Interface mutations in a minibinder against a viral peptidase domain

The starting design is an 84-residue helical minibinder that lays its third and fourth helices across strands and loops of its target, the Peptidase S39 domain of the genome-linked protein precursor from Poinsettia latent virus. All structures and binding effects described here are computed, and none has been measured.

Target sequence: VEGYKPFIIPQKSPKKSVIELSFSNGSHLGYATCVRLWDGSICLMTAKHCLVKEALLKGRVAGHSLPVKNFDLFLTCDEIDFSLLRGPKQWEAYLGVKGADLITSNRIGRSPVTFYNLSKDGEWLANSAQITGRHGKLCSVLSNTSPGDSGTPYYSGKNVVGIHKGTSELENYNLMIPIPNIPGLTSPDFKFE

Starting binder sequence: MTNEEILEYMQEEYEKRGGKPDDLYEIAEELIKKHPENAEAVLFIFLMLITVIMAENEDDEEELDELQEIYEKYLKKLEELMNQ

Computed backbone of the complex, before any changes:
């Protein structure tokens, strides 16, 4: 089925939570997100397949970058390619980024979302997209993406609902990793006293 | 109206009226009255524009919360249209 045609809007003020990932030689790899968990802690979130040894987080402050290898993987859902990592002290301030909140989504029908990527000229772009349903443990999305968009967050307003996983060219649609329903991410981690 | 015409109109009117988020939702409501056949597109574009405004105001938590309330209200309206 042919999908909804997306809108693209240039942004002067790029999303502070979206982080470009590059290889050590500077070429573009994908994206990651600075996220804030329920308890207020700041983590790095991305698709697990984006965690390659040579990956660098590119900061918003000129000349500031951090290797992904300096981060510790502390939560993964391999079935859906989900990962969260803890970084060195105050890594987000060093890179000039800010955490976005997470929400889980019960979006079975069509629902609008936004994602962000970089143009070839290095300009941040806001892109419209639509969650169209579930595909196993993932969600299908109508969006105009490319292979380099792996790891970029999908937003519902200010909140992150998922991560771009990629596409099967044979299936002609994109897949989103929904935020898993794990205590501590979007809701309290209750403990019996 | 085409999606490009809607986007351009809403951005121009938003600036003319002073660039407040309240103006943007009023513009969207007016367009839907004039062009009910475009309601889905108007709401989609409205939500994108609110998202852009949110990115410009990320350091103002109170403003972000207010914008999110507006976003949620119109998101529900759009989802109802998209899933009829």
């Amino acid at each position: 089925v042919e999908g909804y045609k997306p809108f693209i809007i240039p942004q002067k003020s790029p999303k502070k939570s979206v982080i470009e990932l590059s290889f050590s030689n500077g070429s573009h790899l994908g994206y990651a997100t600075c996220v804030r968990l329920w308890d207020g802690s700041i983590c790095l979130m991305t698709a697990k397949h984006c965690l390659v040894k040579e990956a660098l987080l590119k900061g918003r402050v000129a000349g500031h970058s951090l290797p992904v290898k300096n981060f510790d993987l502390f939560l993964t859902c391999d079935e859906i390619d989900f990962s969260l990592l803890r970084g060195p002290k105050q890594w987000e301030a060093y890179l000039g980024v800010k955490g976005a909140d997470l929400i889980t989504s019960n979006r079975i029908g069509r629902s609008p979302v936004t994602f962000y990527n970089l143009s070839k000229d290095g300009e941040w772009l806001a892109n419209s997209a639509q969650i169209t349903g579930r595909h196993g443990k993932l969600c299908s999305v109508l969006s105009n993406t490319s292979p380099g968009d792996s790891g970029t967050p999908y937003y519902s307003g200010k909140n992150v609902v998922g991560i771009h996983k990629g596409t099967s060219e044979l299936e002609n649609y994109n897949l989103m990793i929904p935020i898993p329903n794990i205590p501590g991410l979007t809701s309290p981690d209750f403990k019996f006293e | 109206m085409t999606n490009e015409e809607i986007l351009e109109y809403m951005q121009e009117e938003y600036e003319k009226r002073g660039g407040k988020p309240d103006d943007l939702y009023e513009i969207a409501e007016e367009l839907i009255k004039k062009h009910p056949e475009n309601a889905e597109a108007v709401l989609f574009i409205f939500l994108m524009l609110i998202t852009v405004i949110m990115a410009e105001n990320e350091d103002d938590e109170e403003e972000l919360d207010e914008l999110q309330e507006i976003y949620e209200k119109y998101l529900k309206k759009l989802e109802e249209l998209m899933n009829q």

On binder helix 3, Phe44, Ile45, Met48 and Val52 cover a largely hydrophobic patch around target Phe7, Ile9 and Pro112. Acidic residues just beyond this helix face target Lys15, Lys16, Lys98 and Lys158, and helix 4 runs past target Gly157 toward Arg110. Each design is compared with the parent sequence, meaning the best one up to that point.

Tyr71→Leu replaces a helix 4 residue that rests against target Ser156 and Gly157 and hydrogen-bonds to the Gly157 backbone. Predicted binding is greatly reduced, and the mutation is discarded. Leucine only grazes these residues, probably because it has neither the reach of the ring nor its hydroxyl.

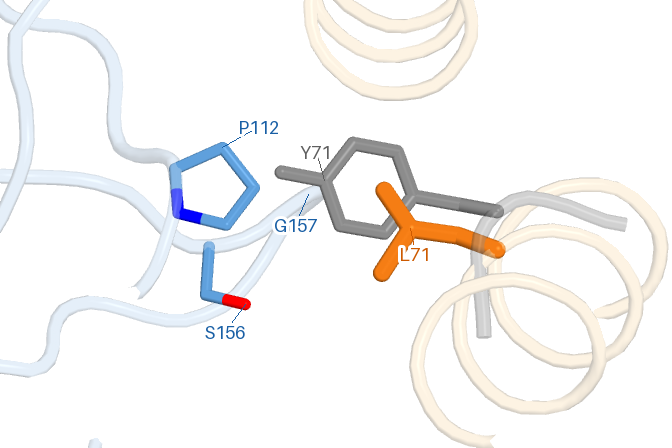
Tyr71→Leu near target Pro112, Ser156 and Gly157, with the old side chain in gray, the new one in orange and target residues in blue. Dashes in these pictures mark polar contacts in a single prediction; the discussion ignores those that don't recur across predictions.

Phe44→Gln removes a ring that touches target Tyr4, Phe7, Pro112, Ser128 and Gln130. The design slightly outperforms the start in silico and becomes the parent sequence. Glutamine keeps only the Phe7 contact, while binder Met82 gains one with target Pro112. The contacts do not readily explain the gain.

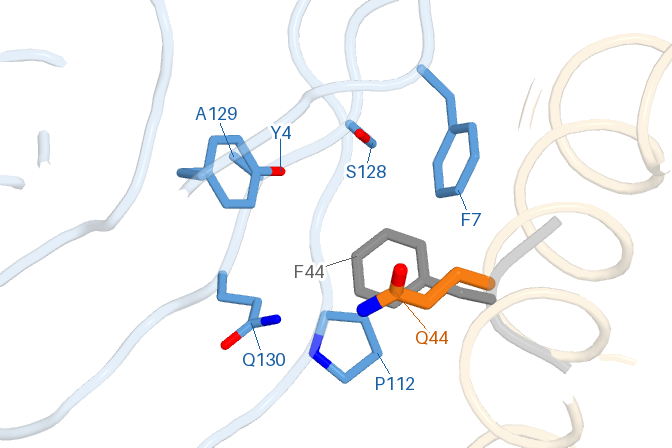
Phe44→Gln among target Tyr4, Phe7, Pro112, Ser128 and Gln130.

Asn3→Asp puts a charge on a helix 1 residue lying against target Phe7. Predicted binding is essentially unchanged, and the parent sequence stays. Aspartate, similar in size, holds the same contact, which suggests that the amide matters little.

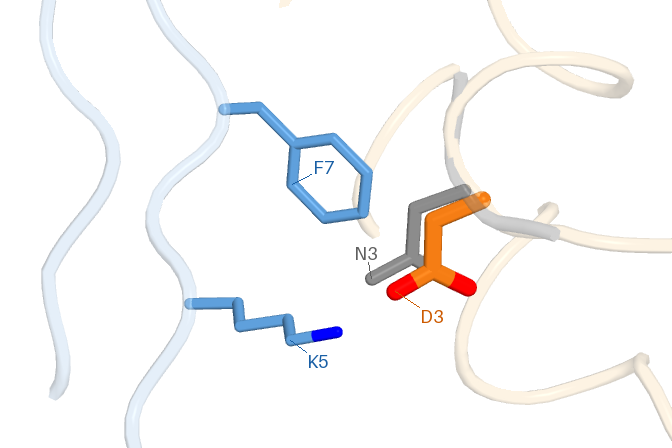
Asn3→Asp beside target Lys5 and Phe7.

Gln44→His + Met48→Leu + Met54→Leu alters helix 3, where Gln44 touches target Phe7, Met48 spans Phe7, Ile9, Thr114 and Ala126 to Ser128, and Met54 meets Gly157 and Lys158. The design probably underperforms in silico and is set aside. His44 hydrogen-bonds to target Ser128, but Leu48 loses Thr114 and Leu54 loses Lys158. Branched leucine may follow these surfaces less well than flexible methionine.

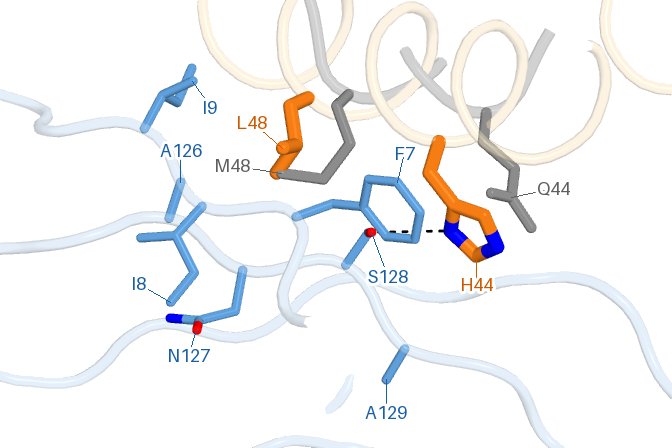
Met48→Leu and Gln44→His with target Phe7 to Ile9 and Ala126 to Ala129.

In Val52→Ser + Met54→Glu + Asp59→Gln, the outgoing valine touches target Ile9 and Gln11, the methionine meets Gly157 and Lys158, and the loop aspartate pairs with Lys16. The combination is predicted to be harmless, though it is not adopted. Ser52 hydrogen-bonds to target Gln11 and Glu54 forms a salt bridge with Lys15, while Gln59 hardly reaches Lys16. The new polar contacts may simply offset those lost.

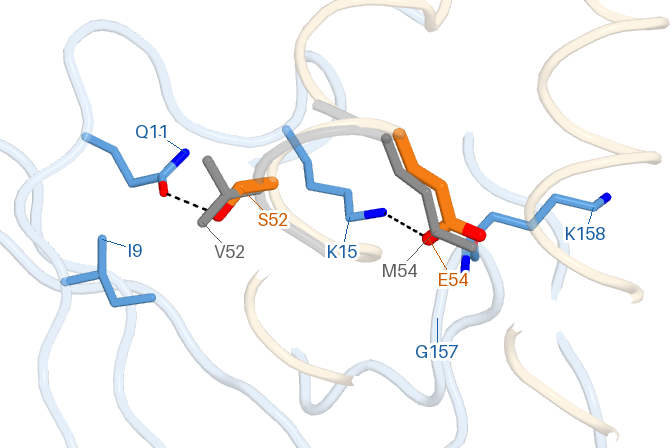
Met54→Glu and Val52→Ser with target Ile9, Gln11, Lys15, Gly157 and Lys158.

Gln44→Tyr + Met48→His + Lys76→Gln changes the glutamine on target Phe7, the methionine amid Ile9, Thr114 and Ser128, and a helix 4 lysine with no lasting target contact. This design is predicted to bind more tightly and becomes the parent sequence. Tyr44 contacts target Tyr4, Phe7, Pro112 and Gln130 and hydrogen-bonds to the Ala129 backbone. His48 sits among target Phe7, Ile9, Pro112, Val113 and Ser128 and hydrogen-bonds to Thr114, while Gln76 stays off the interface. Rings bearing polar atoms plausibly suit strands that expose both hydrophobic side chains and hydrogen-bonding groups, although the credit cannot be divided here.

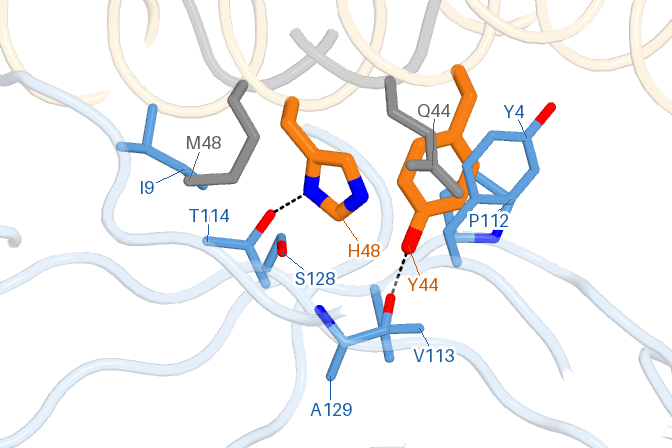
Met48→His and Gln44→Tyr with target Tyr4, Ile9, Pro112, Thr114 and Ala129.

Ile45→Trp + Leu49→Trp + Asp59→Trp replaces residues that, respectively, lean on target Phe7, brush Ile9, and pair with Lys16 and Lys98. By the model, the result is far less likely to bind, and it is dropped. Trp45 moves to target Tyr4 and Lys5, Trp49 takes over Phe7, and Trp59 finds no stable partner. Added bulk may disturb the fit to the target's N-terminal segment, compounding the loss of the salt bridges.

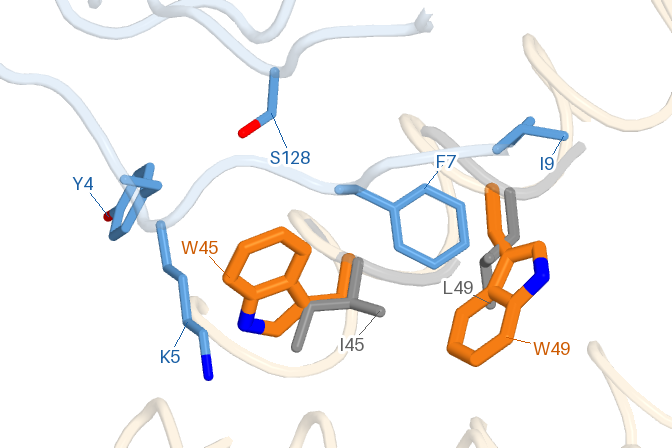
Ile45→Trp and Leu49→Trp near target Tyr4, Lys5, Phe7 and Ile9.

Ala55→Asn + Glu58→Trp + Tyr71→Asp + Met82→Ser ranges widely across the interface. Ala55 touches target Lys15, Glu58 engages Lys15, Lys16 and Lys98, Tyr71 bonds to Ser156 and Gly157, and Met82 lies on Arg110. Predicted binding is sharply reduced, so the parent sequence stands. Asn55 hydrogen-bonds to the target Gly157 backbone, but Trp58 gives up a salt bridge with Lys15, Asp71 makes only marginal contact and Ser82 disengages. Given the earlier leucine result, losing Tyr71 is a likely contributor.

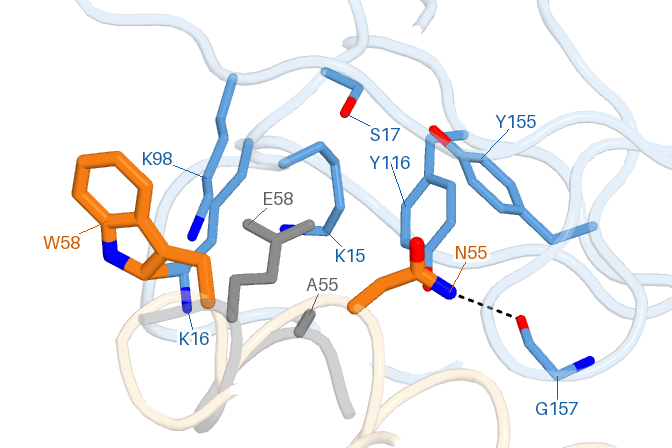
Glu58→Trp and Ala55→Asn with target Lys15, Lys16, Lys98, Tyr116, Tyr155 and Gly157.

Tyr44→Gln + His48→Thr + Met54→Phe exchanges the rings lying against target Phe7 and Pro112, along with the methionine on Gly157 and Lys158. The design underperforms in silico and is not retained. Gln44 touches only target Gly3 and Thr48 only Thr114 and Ser128, whereas Phe54 keeps the methionine's partners. Poorer coverage of the hydrophobic patch is the probable cause.

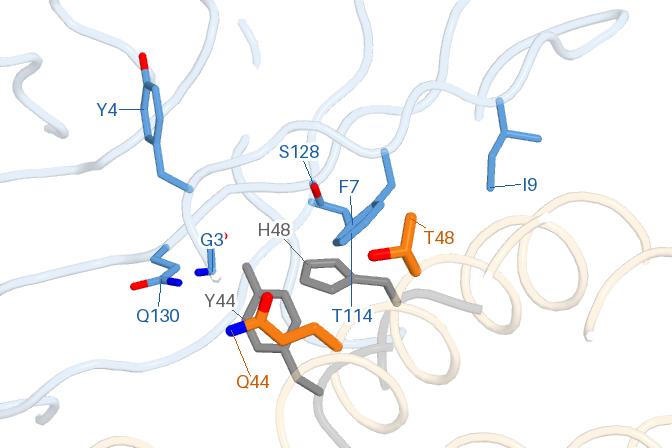
His48→Thr and Tyr44→Gln with target Gly3, Phe7, Ile9, Thr114 and Ser128.

Ile45→Val shortens a side chain that contacts target Phe7. Predicted binding is about the same, and the parent sequence keeps isoleucine. Valine still reaches Phe7, so the extra carbon appears dispensable.

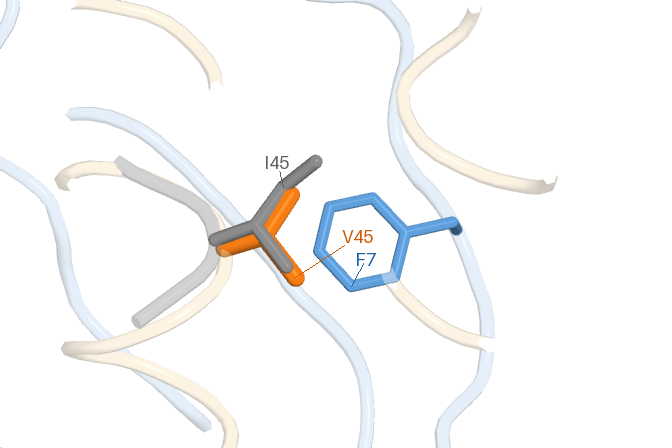
Ile45→Val next to target Phe7.

His48→Val removes the imidazole that bonds to target Thr114 and nestles among Phe7, Ile9, Pro112, Val113 and Ser128. The mutation is predicted to be very harmful and is rejected. Valine makes no persistent target contact, and the binder sits differently. This single change suggests that His48 anchors the arrangement in a way that a short, branched side chain cannot.

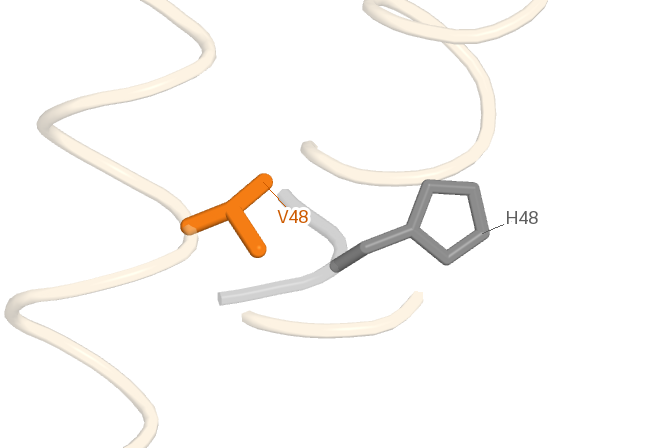
His48→Val, with the parent binder superimposed on the new model and no target residue near enough to draw.

Glu15→Gln + Tyr44→Ala + Met54→Ser + Asp59→Val affects a helix 1 residue outside the interface, the ring on target Tyr4 and Phe7, the methionine on Gly157 and Lys158, and the acid paired with Lys16 and Lys98. The model makes this design much less likely to bind, and it goes no further. The binder cannot be placed reliably, so its new contacts are unknown. Removing hydrophobic surface and charge pairing together may leave too little to hold it.

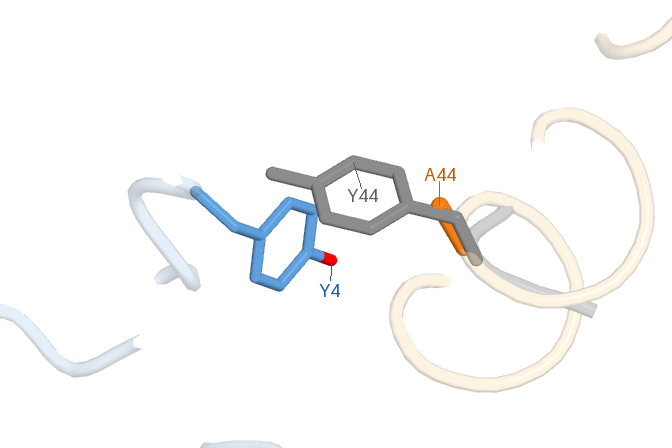
Tyr44→Ala near target Tyr4, with the parent binder overlaid on the new model.

Glu56→Asn + Tyr71→Gln + Met82→Glu changes the residues touching target Lys12, the Ser156 and Gly157 pair, and Arg110, respectively. The design underperforms badly in silico and is discarded. Its position on the target is again too uncertain to interpret, though the result is consistent with a need for Tyr71.

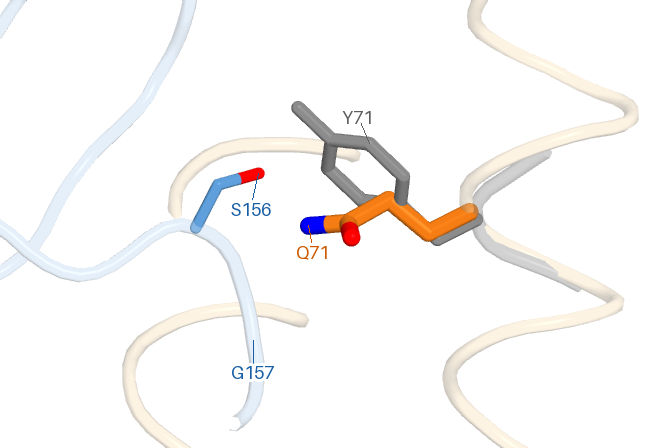
Tyr71→Gln near target Ser156 and Gly157, with the parent binder overlaid on the new model.

In His35→Arg + Ile45→Val + Ile50→Met + Ala55→Gly, Ile45 contacts target Phe7 and Ala55 contacts Lys15, while loop His35 and helix 3 Ile50 have no regular target partner. Predicted binding is improved, and the design becomes the parent sequence. Val45 retains Phe7, Gly55 skims target Ser13 to Lys15, and Arg35 and Met50 remain out of contact. Binder Gln11 gains a hydrogen bond to the target Pro10 backbone, and His48 now rests against Thr114 without bonding to it. Glycine may let the helix settle closer to the target loop, but only Ile45→Val has been tested alone, with no clear effect.

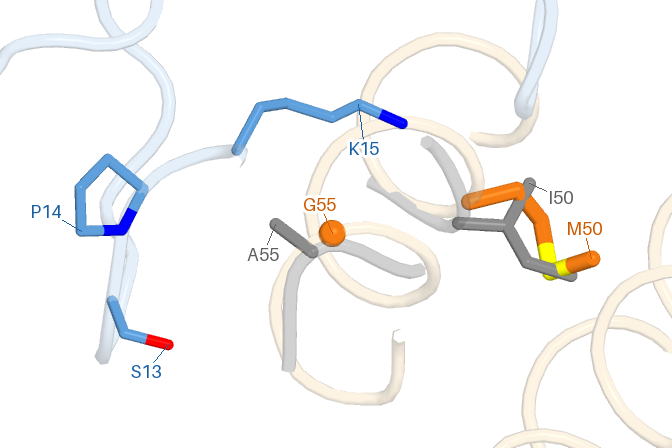
Ala55→Gly and Ile50→Met, shown with target Ser13, Pro14 and Lys15.

Tyr44→Arg + Met54→Phe + Gly55→Phe + Asp65→Glu replaces the ring on the hydrophobic patch, the methionine on target Gly157 and Lys158, the glycine near Pro14, and a helix 4 acid paired with Lys158. The design is predicted to bind far more weakly and is not kept. The binder shifts, bringing Arg44 to target Phe7, Leu142 and Asn144, Phe54 to Pro112, and Phe55 to Ile9 and Gln11, with Glu65 unpaired. The original arrangement may not accommodate a charge at position 44 or a ring at 55.

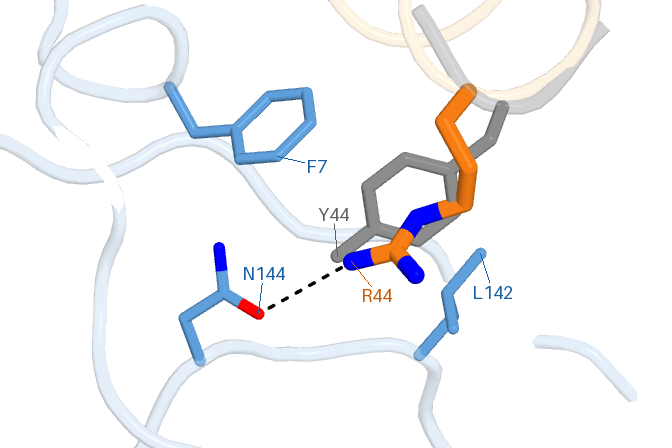
Tyr44→Arg with target Phe7, Leu142 and Asn144, the parent binder being superimposed on the new model.

Tyr44→Phe deletes the hydroxyl from a residue that hydrogen-bonds to the target Ala129 backbone. The mutation is predicted to be harmless but brings no gain, so tyrosine stays. Phenylalanine loses that bond yet keeps target Tyr4, Phe7, Pro112 and Gln130, implying that the hydroxyl adds little. Since glutamine slightly outperforms phenylalanine in silico in the starting design, the value of a ring here may depend on neighbors such as His48.

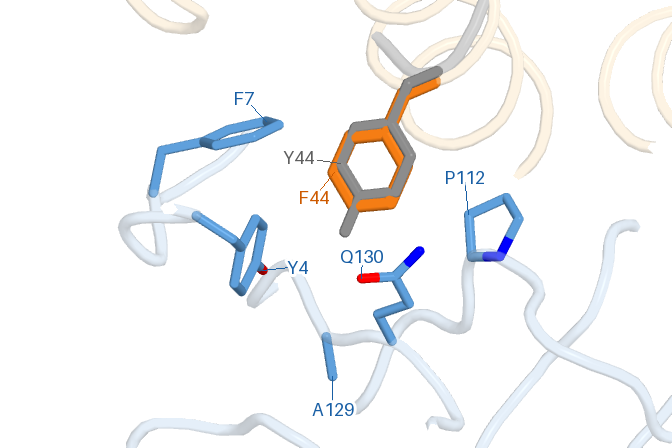
Tyr44→Phe among target Tyr4, Phe7, Pro112, Ala129 and Gln130.

Glu4→Tyr + Thr51→Ser + Gly55→Ser changes a helix 1 glutamate at the edge of target Phe7, a helix 3 threonine contacting Lys15, Thr114 and Gly157, and the glycine beside Ser13 to Lys15. Predicted binding is reduced, leaving the parent sequence in place. The new tyrosine lies against Phe7, and Ser51 and Ser55 hydrogen-bond to target Thr114 and Gln11, respectively. Position 51 loses its hydrogen bonds to Lys15 and Gly157, however, which may outweigh those additions.

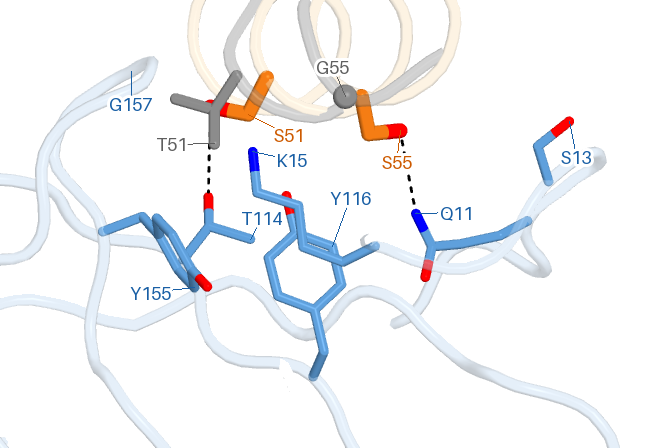
Thr51→Ser and Gly55→Ser with target Gln11, Lys15, Thr114 and Gly157.

Tyr44→Phe + Val52→Ile + Gly55→Ser alters the tyrosine bonded to target Ala129, the valine on Ile9 and Gln11, and the glycine near Pro14. By the model, this design is less likely to bind, and it is not adopted. Phe44 loses target Phe7, Ile52 trades Gln11 for Ala126, and Ser55 hydrogen-bonds to Tyr116. Binder Gln11 also releases target Pro10. Because Tyr44→Phe alone is neutral, the added bulk at 52 or 55 is the likelier cause.

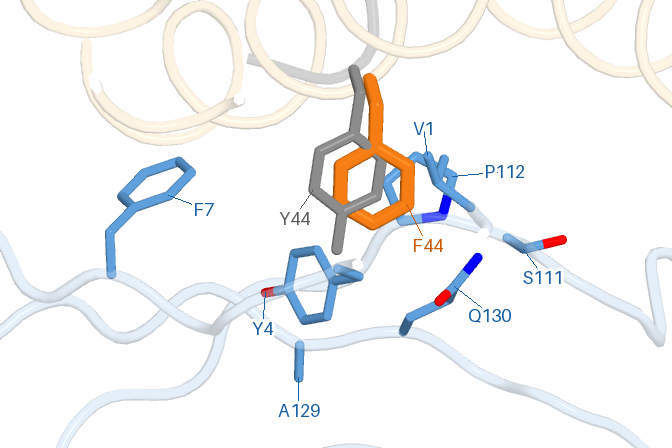
Tyr44→Phe with target Val1, Tyr4, Phe7, Pro112 and Gln130.

The best design overall carries His35→Arg + Phe44→Tyr + Ile45→Val + Met48→His + Ile50→Met + Ala55→Gly + Lys76→Gln. It far outperforms the starting design in silico, and its interface is predicted with confidence.

Final binder sequence: MTNEEILEYMQEEYEKRGGKPDDLYEIAEELIKKRPENAEAVLYVFLHLMTVIMGENEDDEEELDELQEIYEKYLQKLEELMNQ

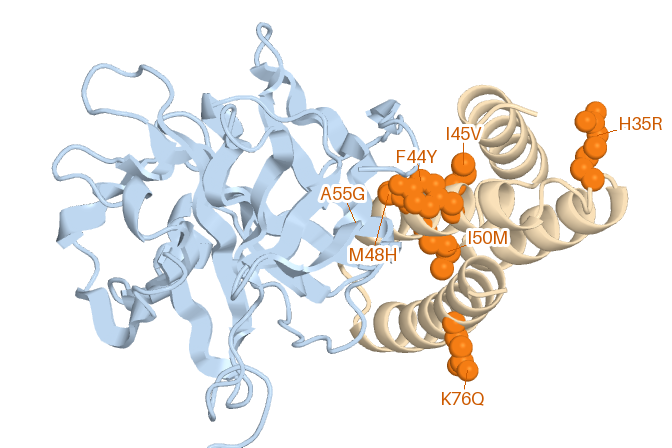
The final complex, with the target in pale blue, the binder in pale orange and side chains that differ from the start as orange spheres.

The predictions favor a binder anchored by His48, among target Phe7, Ile9, Pro112 and Thr114, and by Tyr71, against target Ser156 and Gly157. Both offer a ring that can hydrogen-bond, and an aliphatic replacement at either (valine at 48, leucine at 71) is predicted to be very harmful on its own. Alongside His48, tyrosine and phenylalanine serve about equally at position 44, as do valine and isoleucine at 45.

Less certainly, because the evidence comes from combined mutations, the predictions favor threonine at binder position 51, a very small residue at 55, and acids at 58, 59 and 65 facing the target's lysines. They argue against tryptophans at 45 and 49, alanine or arginine at 44, larger side chains at 55, and removing hydrophobic contacts and salt bridges at the same time.